Mutating an antibody Fv against a luciferase domain-containing protein

The target is a luciferase domain-containing protein, with this sequence: MLLESLRQELLSWNGVSEHPHRFGGVEFRYKNKELGHLHGENLVDFPFPKLVRDELIQARLADPHHVLPNSGWVSFWIKGEQDIPHLLKLFKMQYDRITKK

The starting Fv, numbered sequentially along each chain: VH: QVQLVQSGAEVKKPGSSVKVSCKASGGSLTYDTISWVRQAPGQGLEWMGGIYPFFDKTNYAQKFQGRVTITADESTSTAYMELSSLRSEDTAVYYCARTTIDINSDSSPSTRGFDIWGQGTTVTVSS VL: QSALTQPASVSASPGQSITISCTGTSSDVGLLNSVSWYQQHPGKAPKLLIFDVSKRHSGVSHRFSGSKSGNTASLTISGLQAEDEADYYCASATSALGWVFGTGTKVTVL

Here is the predicted structure of the unmutated complex.
């Protein structure tokens, strides 16, 4: 239920597809490049450049990655449906980064 | 290139509110922030707060928390700052200014500072 | 969260070099994240000179340089010229939405 509206929107974006991820997760890609992935219904991880990750964390728009704190990865812990618009913005930023020149 | 154009000067009575606009022209502000910085006569620069329009995320300096509201309208590329419960010490020039996040570069380790400033809006609060 | 401390004024003769200090006095918005410097002539909006401690903004003279040591950032103006007479501000940020300005320094060219 929570994830369905997120999935529907992401899959509507040009070139975006859904794939299995480790440990029963789901990842979204633009062609062959990962936008981000889900662990269950409560955690999303995003692979940003470290400098973009630093800004997002410092502005409190995302959390440090729980396993790889020195990487460009960020985490976002989902508390409920009210977080879906913000998650879509994080995916959109990643999409713009990957698709634009 | 990108320019920030602010609304005109205002004269206000104590206890009222003022809303200043800051319109971007000549480019997109998608991943930029807009901050508001004021300067009372003969005084220094004072950061009031700012907004990330893309994320609809705001933050305010502690001094202005509860009196300032910063908003943006992405469809018109315009940011707004509203200051309420005006007093004579709020007489100042109010600037909007931009910073940007380079979402495509891994060589820039921090924010780039306020590289574009509006022309300033004089707000005078008098009885 | 106090303003960053700058000297109130600095003066020197044309051709000399001056250095303006900027010292953090508190925690989260101190100089550890980023430092930028601004020049302001009377009646004008501030102009960005230096960002990221030491990087010159496009079109800024190489006479302006920035550095940092500990909690203190410095702006150096070499070969001082009459048009350098202005107010100078440092600023520090923890993010694009977390800023504090210095107290400002009036530079007088004698």
């Amino acid at each position: 239920m929570l994830l369905e509206s997120l999935r529907q929107e992401l899959l509507s974006w040009n070139g975006v597809s859904e794939h299995p991820h480790r440990f029963g997760g789901v990842e979204f890609r633009y062609k062959n490049k990962e936008l981000g992935h889900l662990h269950g219904e409560n955690l999303v991880d995003f692979p940003f450049p470290k400098l973009v990750r630093d800004e997002l964390i410092q502005a409190r728009l995302a959390d440090p990655h729980h396993v790889l704190p020195n990487s460009g990865w960020v985490s976002f812990w989902i508390k409920g449906e009210q977080d879906i618009p913000h998650l879509l913005k994080l995916f959109k930023m990643q999409y713009d980064r990957i698709t634009k020149k | 290139q990108v320019q920030l154009v602010q609304s005109g000067a205002e004269v206000k009575k104590p206890g009222s509110s003022v809303k200043v606009s800051c319109k971007a022209s000549g480019g997109s502000l998608t991943y930029d922030t807009i901050s508001w910085v004021r300067q009372a006569p003969g005084q220094g620069l004072e950061w009031m707060g700012g907004i990330y329009p893309f994320f609809d995320k705001t933050n305010y300096a502690q001094k202005f928390q509860g009196r300032v509201t910063i908003t943006a309208d992405e469809s018109t590329s315009t940011a707004y700052m509203e200051l309420s419960s005006l007093r004579s010490e709020d007489t100042a020039v109010y600037y909007c200014a931009r910073t940007t996040i380079d979402i495509n570069s891994d060589s820039s380790p921090s924010t780039r500072g306020f590289d574009i400033w509006g022309q300033g809006t004089t707000v005078t609060v008098s009885s | 969260q106090s303003a960053l401390t700058q000297p109130a004024s600095v003066s020197a003769s044309p051709g000399q070099s001056i250095t303006i200090s900027c010292t953090g006095t508190s925690s989260d918005v101190g100089l550890l994240n980023s430092v930028s410097w601004y020049q302001q002539h009377p009646g004008k909006a501030p102009k960005l000179l230096i960002f990221d401690v030491s990087k010159r903004h496009s079109g800024v003279s190489h006479r302006f340089s920035g550095s940092k040591s500990g909690n203190t950032a410095s702006l150096t103006i070499s070969g001082l010229q009459a048009e350098d007479e202005a107010d100078y501000y440092c600023a520090s940020a923890t993010s694009a939405l977390g800023w504090v300005f210095g107290t400002g320094t009036k530079v007088t060219v004698l």

All structures here are computed rather than measured, so read every effect on binding as a prediction.

Round 1 is heavy-chain F54Q, which is predicted to destabilize the complex. It replaces an aromatic ring in CDR-H2 with a flexible polar amide. Neither version has a reliable placement on the target, so no particular contact can explain the drop. The starting design remains the parent.

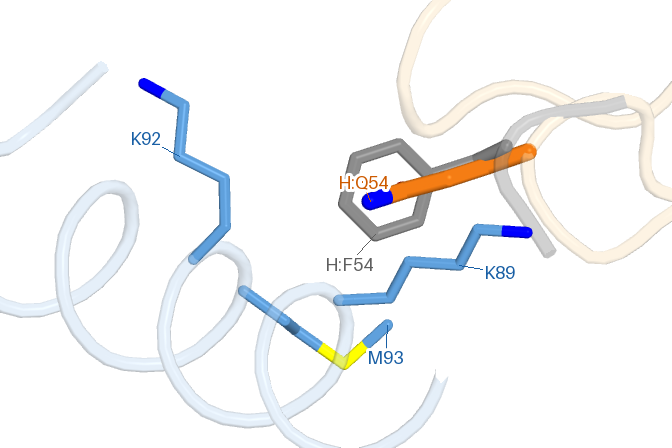
Heavy-chain F54Q near target K89, K92 and M93, with the old side chain gray, the new one orange and target residues blue. Dashes in these pictures mark polar contacts in a single prediction; the discussion ignores those that don't recur across predictions.

Round 2 brings heavy-chain T111S, and the prediction is a more stable complex. This removes a methyl group in CDR-H3 and keeps the hydroxyl. The Fv now takes up a credible position, yet S111 makes no consistent contact with the target. The benefit may be indirect, perhaps through the shape of the loop. This variant becomes the parent.

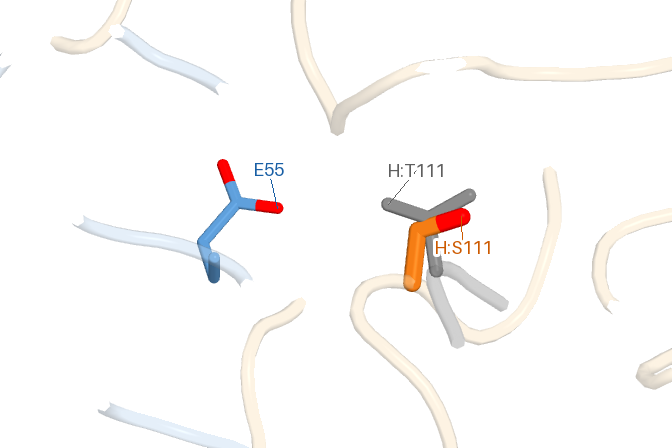
Heavy-chain T111S with target E55.

In round 3, light-chain L31I/S95R is predicted to destabilize the complex. In the parent, light-chain L31 in CDR-L1 grazes target Q58, while S95 in CDR-L3 rests against target Q58 and A59. The variant has no dependable binding mode. A long, charged arginine may fit poorly there, or isoleucine's branching may disturb CDR-L1, but the effects cannot be separated. Both are dropped.

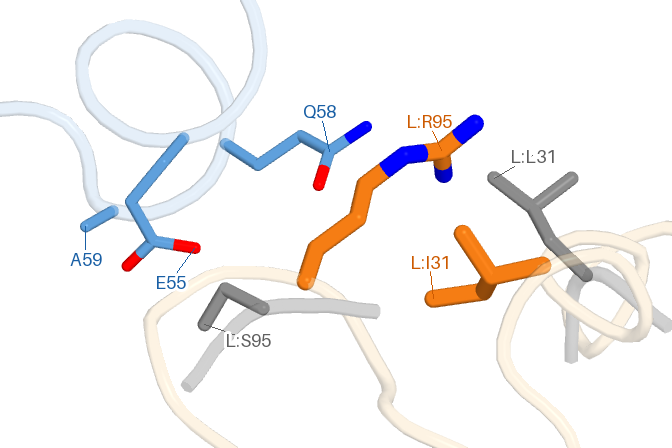
Light-chain L31I/S95R laid onto the parent's pose, with target E55, Q58 and A59.

Round 4 combines heavy-chain P109M with light-chain S95L and leaves predicted stability about the same. In CDR-H3, P109 lies against target L51, a contact methionine does not hold. Light-chain L95 keeps target Q58 but loses A59, which light-chain L97 picks up. Light-chain A96 trades its backbone hydrogen bond to target E55 for one to the Q58 backbone, and also meets target R60. The gains and losses seem to cancel, and the parent stays.

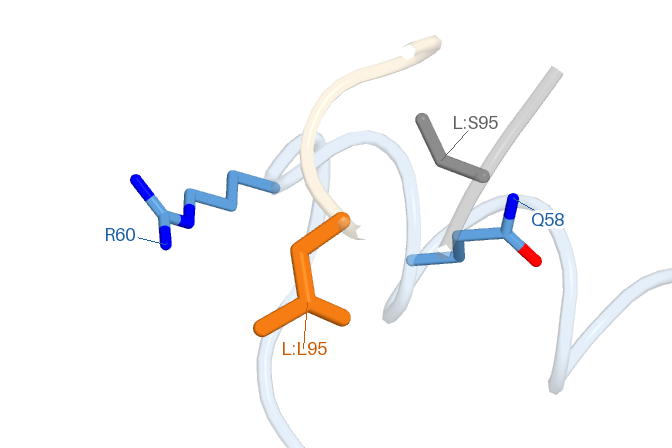
Light-chain S95L with target Q58 and R60, the parent laid onto the new pose.

Heavy-chain I101L/N104Y, in round 5, is predicted to stabilize the complex. Both sit in CDR-H3. L101 leans on target E55 just as isoleucine does. Where N104 only brushes target R97, tyrosine lies against both R97 and K100, and heavy-chain D106 gains a salt bridge to R97. An aromatic ring suits the long aliphatic stems and positive tips of arginine and lysine, so Y104 is a plausible contributor, although neither mutation is tested alone. Both go into the new parent.

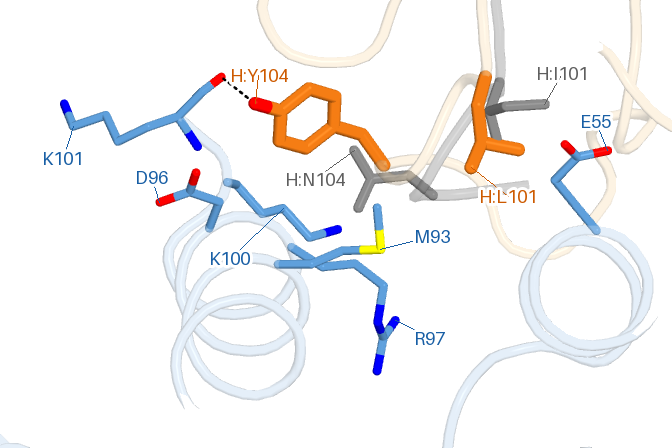
Heavy-chain I101L/N104Y with target E55, R97, K100 and their neighbors.

For round 6 the mutation is heavy-chain D102V, and the modeled complex is destabilized. Aspartate and valine alike make only glancing contact with target V52, so the added hydrophobic surface finds little to cover. Meanwhile the salt bridge from heavy-chain D106 to target R97 disappears. The aspartate may help organize CDR-H3, and it is retained.

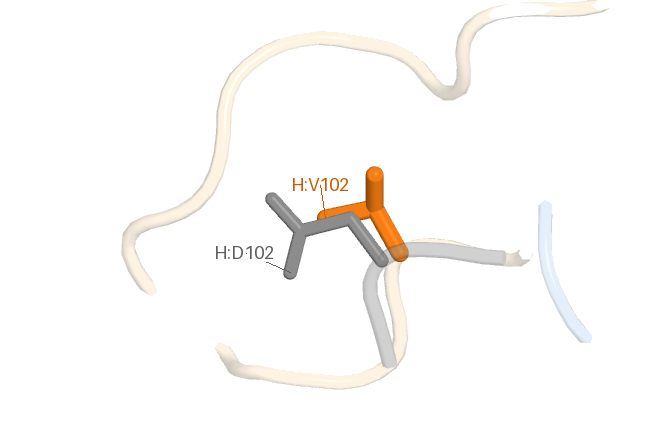
Heavy-chain D102V, with no target residue close enough to draw.

Round 7, heavy-chain F54R, is predicted to destabilize the complex severely. The parent's F54 sits against target K89 and K92, on the same helix as R97, and with arginine the Fv no longer docks convincingly. Extra positive charge beside lysines is unlikely to help, but neutral glutamine also fares badly in round 1, so losing the ring is the likely common cause. F54 stays.

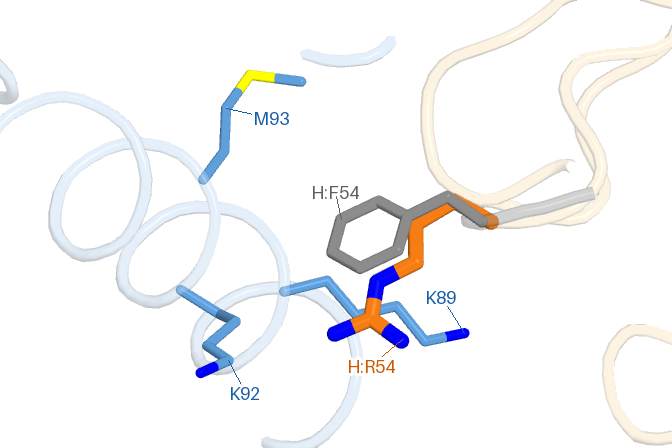
Heavy-chain F54R with target K89, K92 and M93.

With heavy-chain Y31G/F54W in round 8, predicted stability falls sharply. Y31 in CDR-H1 covers target M93 and D96 and hydrogen bonds to D96. Glycine has no side chain to do either job, while tryptophan puts a larger ring where F54 meets target K89 and K92. The variant has no trustworthy placement. This round alone cannot apportion the damage, and neither mutation is kept.

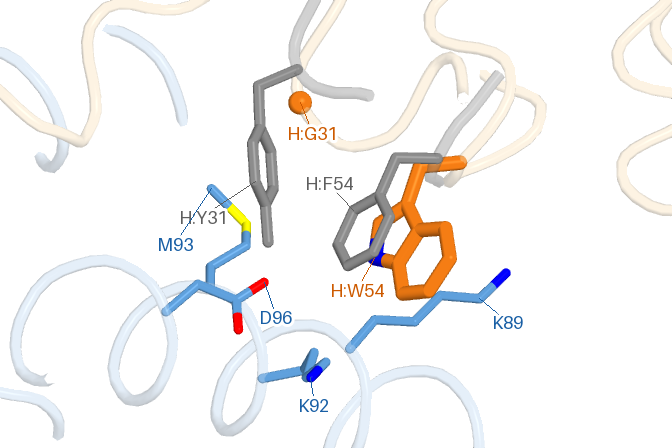
Heavy-chain Y31G/F54W with target K89, K92, M93 and D96.

Round 9 tests heavy-chain F55V, which is predicted to destabilize the complex greatly. F55 in CDR-H2 nestles among target L56, L61, H86, K89, L90 and M93, a largely hydrophobic pocket formed by helices and an adjoining loop. With valine, no clear binding mode survives. It is hydrophobic too, but probably too short to fill the space, which suggests that size and shape matter here. The parent keeps F55.

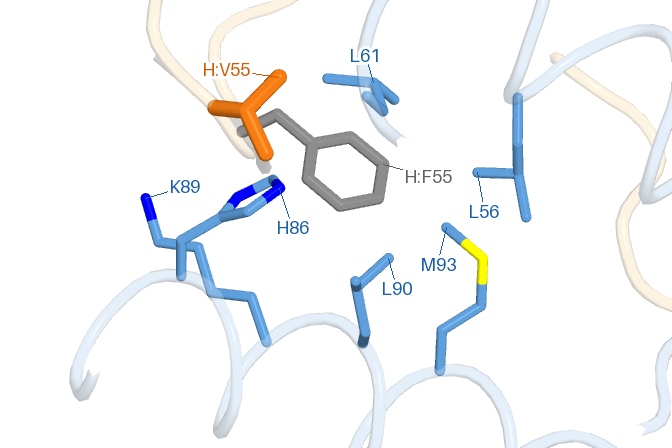
Heavy-chain F55V with target L56, L61, H86, K89, L90 and M93.

A large predicted destabilization follows heavy-chain F55Y/Y104G in round 10. The first mutation adds a hydroxyl to the ring in that pocket, where a polar group could be costly to bury. The second removes the ring lying on target R97 and K100 and makes CDR-H3 more flexible. Either could explain why the Fv loses its defined position, so this is no verdict on tyrosine at 55 alone. Both are discarded.

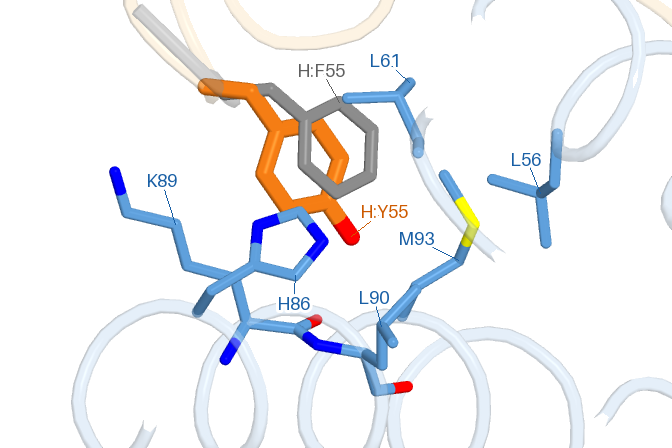
Heavy-chain F55Y laid onto the parent's pose, with target L56, L61, H86, K89, L90 and M93.

Round 11 is heavy-chain S108T, with essentially no predicted effect on stability. Serine and threonine both just skim target L51. This part of CDR-H3 appears peripheral enough that an extra methyl neither clashes nor buries useful surface. The parent is unchanged.

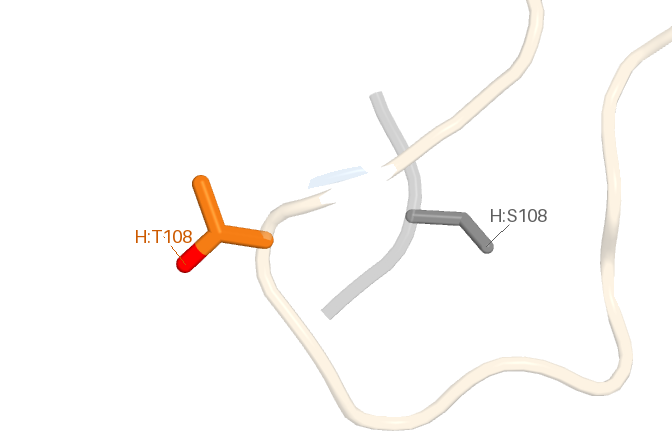
Heavy-chain S108T, the parent laid onto the new pose, with no target residue close enough to draw.

In round 12, heavy-chain K57Y is predicted to destabilize the complex markedly. The CDR-H2 lysine lies against target L61, whereas tyrosine contacts A59 instead. Heavy-chain F54 gains target M93 and heavy-chain R112 forms a salt bridge with target E55. Light-chain A96 takes over target A59 from S95 but loses its backbone hydrogen bond to E55. Perhaps the rigid ring cannot follow the target's loop as lysine does, though the contacts do not fully explain so large a drop. K57 is retained.

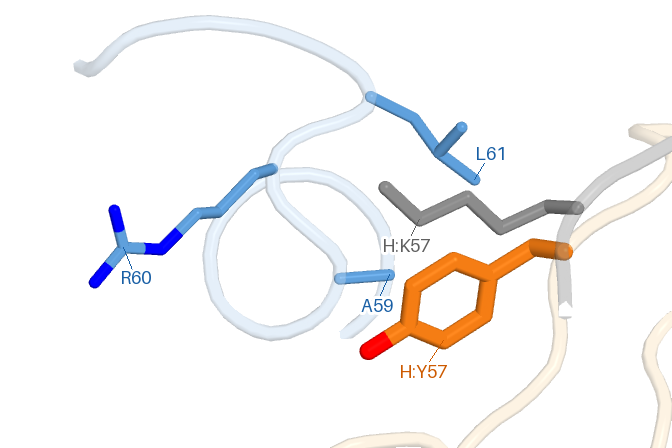
Heavy-chain K57Y with target A59, R60 and L61.

Heavy-chain D56Y/I103L comes in round 13 and lowers the predicted stability of the complex. D56 in CDR-H2 lightly touches target K89, and tyrosine finds no lasting contact. In CDR-H3, L103 keeps isoleucine's contacts with target M93 and R97 and adds V52. Heavy-chain Y52 and P109 gain target A59 and L51, respectively, while the heavy-chain D106 salt bridge and light-chain S95's contact with target A59 vanish. Removing an acid near a lysine could be the cost, but neither mutation is isolated. Both are dropped.

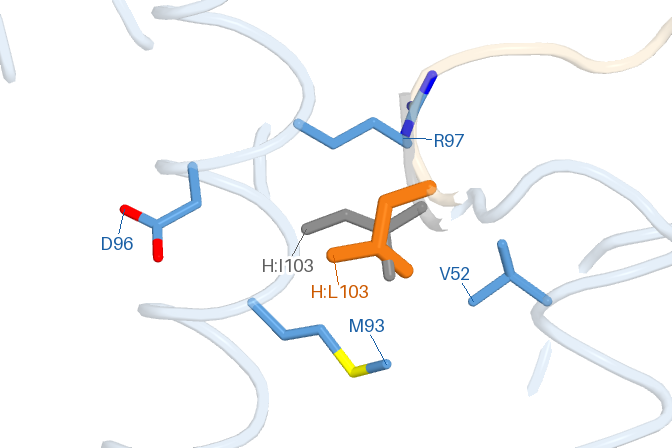
Heavy-chain I103L with target V52, M93, D96 and R97.

Round 14 tries heavy-chain F54E, which is predicted to destabilize the complex strongly. Glutamate might look like a natural partner for target K89 and K92, yet the Fv is left without a reliable placement. Neutral, positive and negative polar replacements have now all fared poorly. The likely reading is that these lysines offer their hydrocarbon stems to a flat ring, and opposite charge cannot replace that packing. F54 stays.

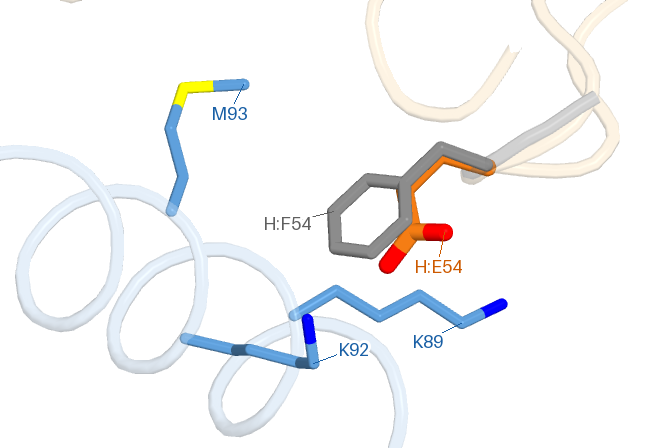
Heavy-chain F54E with target K89, K92 and M93.

Heavy-chain F54W on its own, in round 15, leaves the modeled complex about as stable as the parent's. Tryptophan preserves the packing against target K89 and K92 and hydrogen bonds with K89, including its backbone. Heavy-chain I103 gains target V52, and light-chain S95 loses target A59. This supports an aromatic preference at 54 and points to Y31G as the main problem in round 8. With no clear gain, the parent stands.

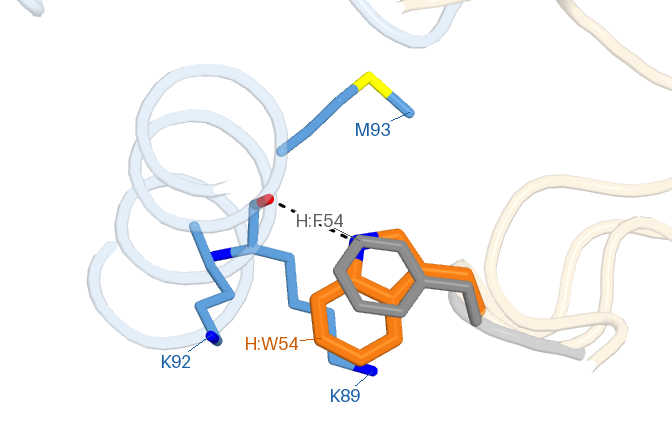
Heavy-chain F54W with target K89, K92 and M93.

Round 16, light-chain A96I, makes little difference to predicted stability. This CDR-L3 residue hydrogen bonds to target E55 through its backbone, which isoleucine does equally well. Heavy-chain S110 adds a hydrogen bond to target E55 and heavy-chain F54 reaches target M93, while light-chain S95 loses target A59. The larger side chain seems tolerated without being useful, and it is not adopted.

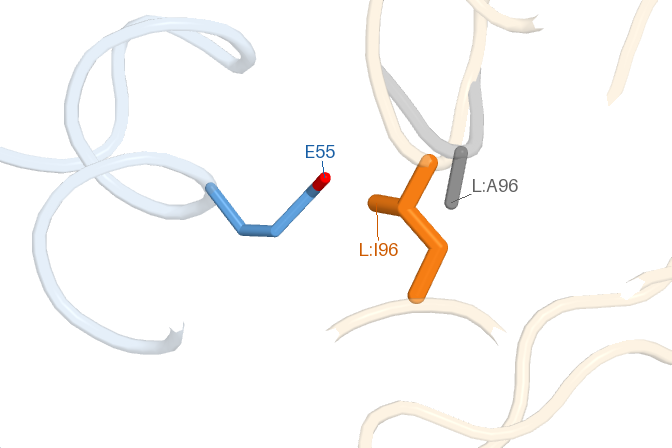
Light-chain A96I with target E55.

In round 17, light-chain T94S is predicted to stabilize the complex. Both residues sit in CDR-L3 at the very edge of contact with target Q58. Heavy-chain Y31 stops packing against target D96 but keeps its hydrogen bond, and the heavy-chain D106 salt bridge to target R97 is lost. These contacts do not explain the improvement, although removing a branched side chain might let the loop settle better. The mutation is kept.

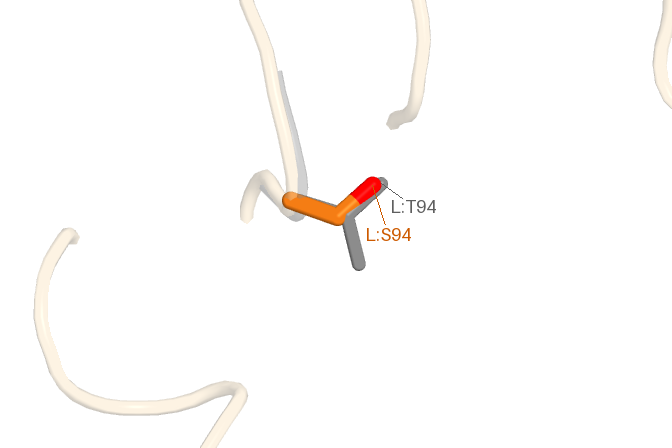
Light-chain T94S, with no target residue close enough to draw.

The best design therefore carries heavy-chain I101L/N104Y/T111S and light-chain T94S. Its complex is predicted to be far more stable than the starting one, with moderate confidence in the modeled interface.

Its sequence is: VH: QVQLVQSGAEVKKPGSSVKVSCKASGGSLTYDTISWVRQAPGQGLEWMGGIYPFFDKTNYAQKFQGRVTITADESTSTAYMELSSLRSEDTAVYYCARTTLDIYSDSSPSSRGFDIWGQGTTVTVSS VL: QSALTQPASVSASPGQSITISCTGTSSDVGLLNSVSWYQQHPGKAPKLLIFDVSKRHSGVSHRFSGSKSGNTASLTISGLQAEDEADYYCASASSALGWVFGTGTKVTVL

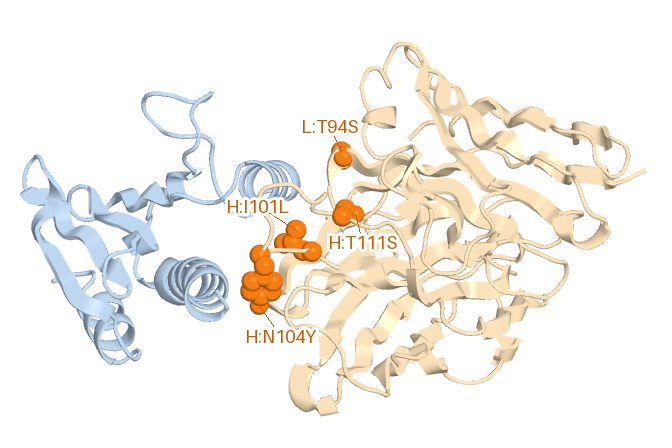
The final complex, with the target pale blue, the Fv pale orange and side chains that differ from the start as orange spheres.

For this target, the predictions favor a large hydrophobic ring at heavy-chain 55, filling the pocket around target L56, L61, L90 and M93, and phenylalanine or tryptophan at heavy-chain 54, against target K89 and K92. Further along that helix, they favor heavy-chain Y31 on target M93 and D96. Heavy-chain I103 covers target M93 and R97, and Y104 lies along target R97, K100 and K101, though neither is tested alone.

On the other side of the site, the favored arrangement has heavy-chain K57 along target R60 and L61. Target E55 is held by heavy-chain L101 and by hydrogen bonds from heavy-chain Y52 and the light-chain A96 backbone, while light-chain S95 meets target Q58 and A59. Away from the main contacts, serine is preferred over threonine at heavy-chain 111 and light-chain 94.

The predictions argue against polar or charged replacements for heavy-chain F54, shrinking heavy-chain F55 or Y31, tyrosine at heavy-chain 57 and valine at heavy-chain 102. They also discourage chasing salt bridges, since one variant gains one and fares far worse, while the best design does without the one from heavy-chain D106.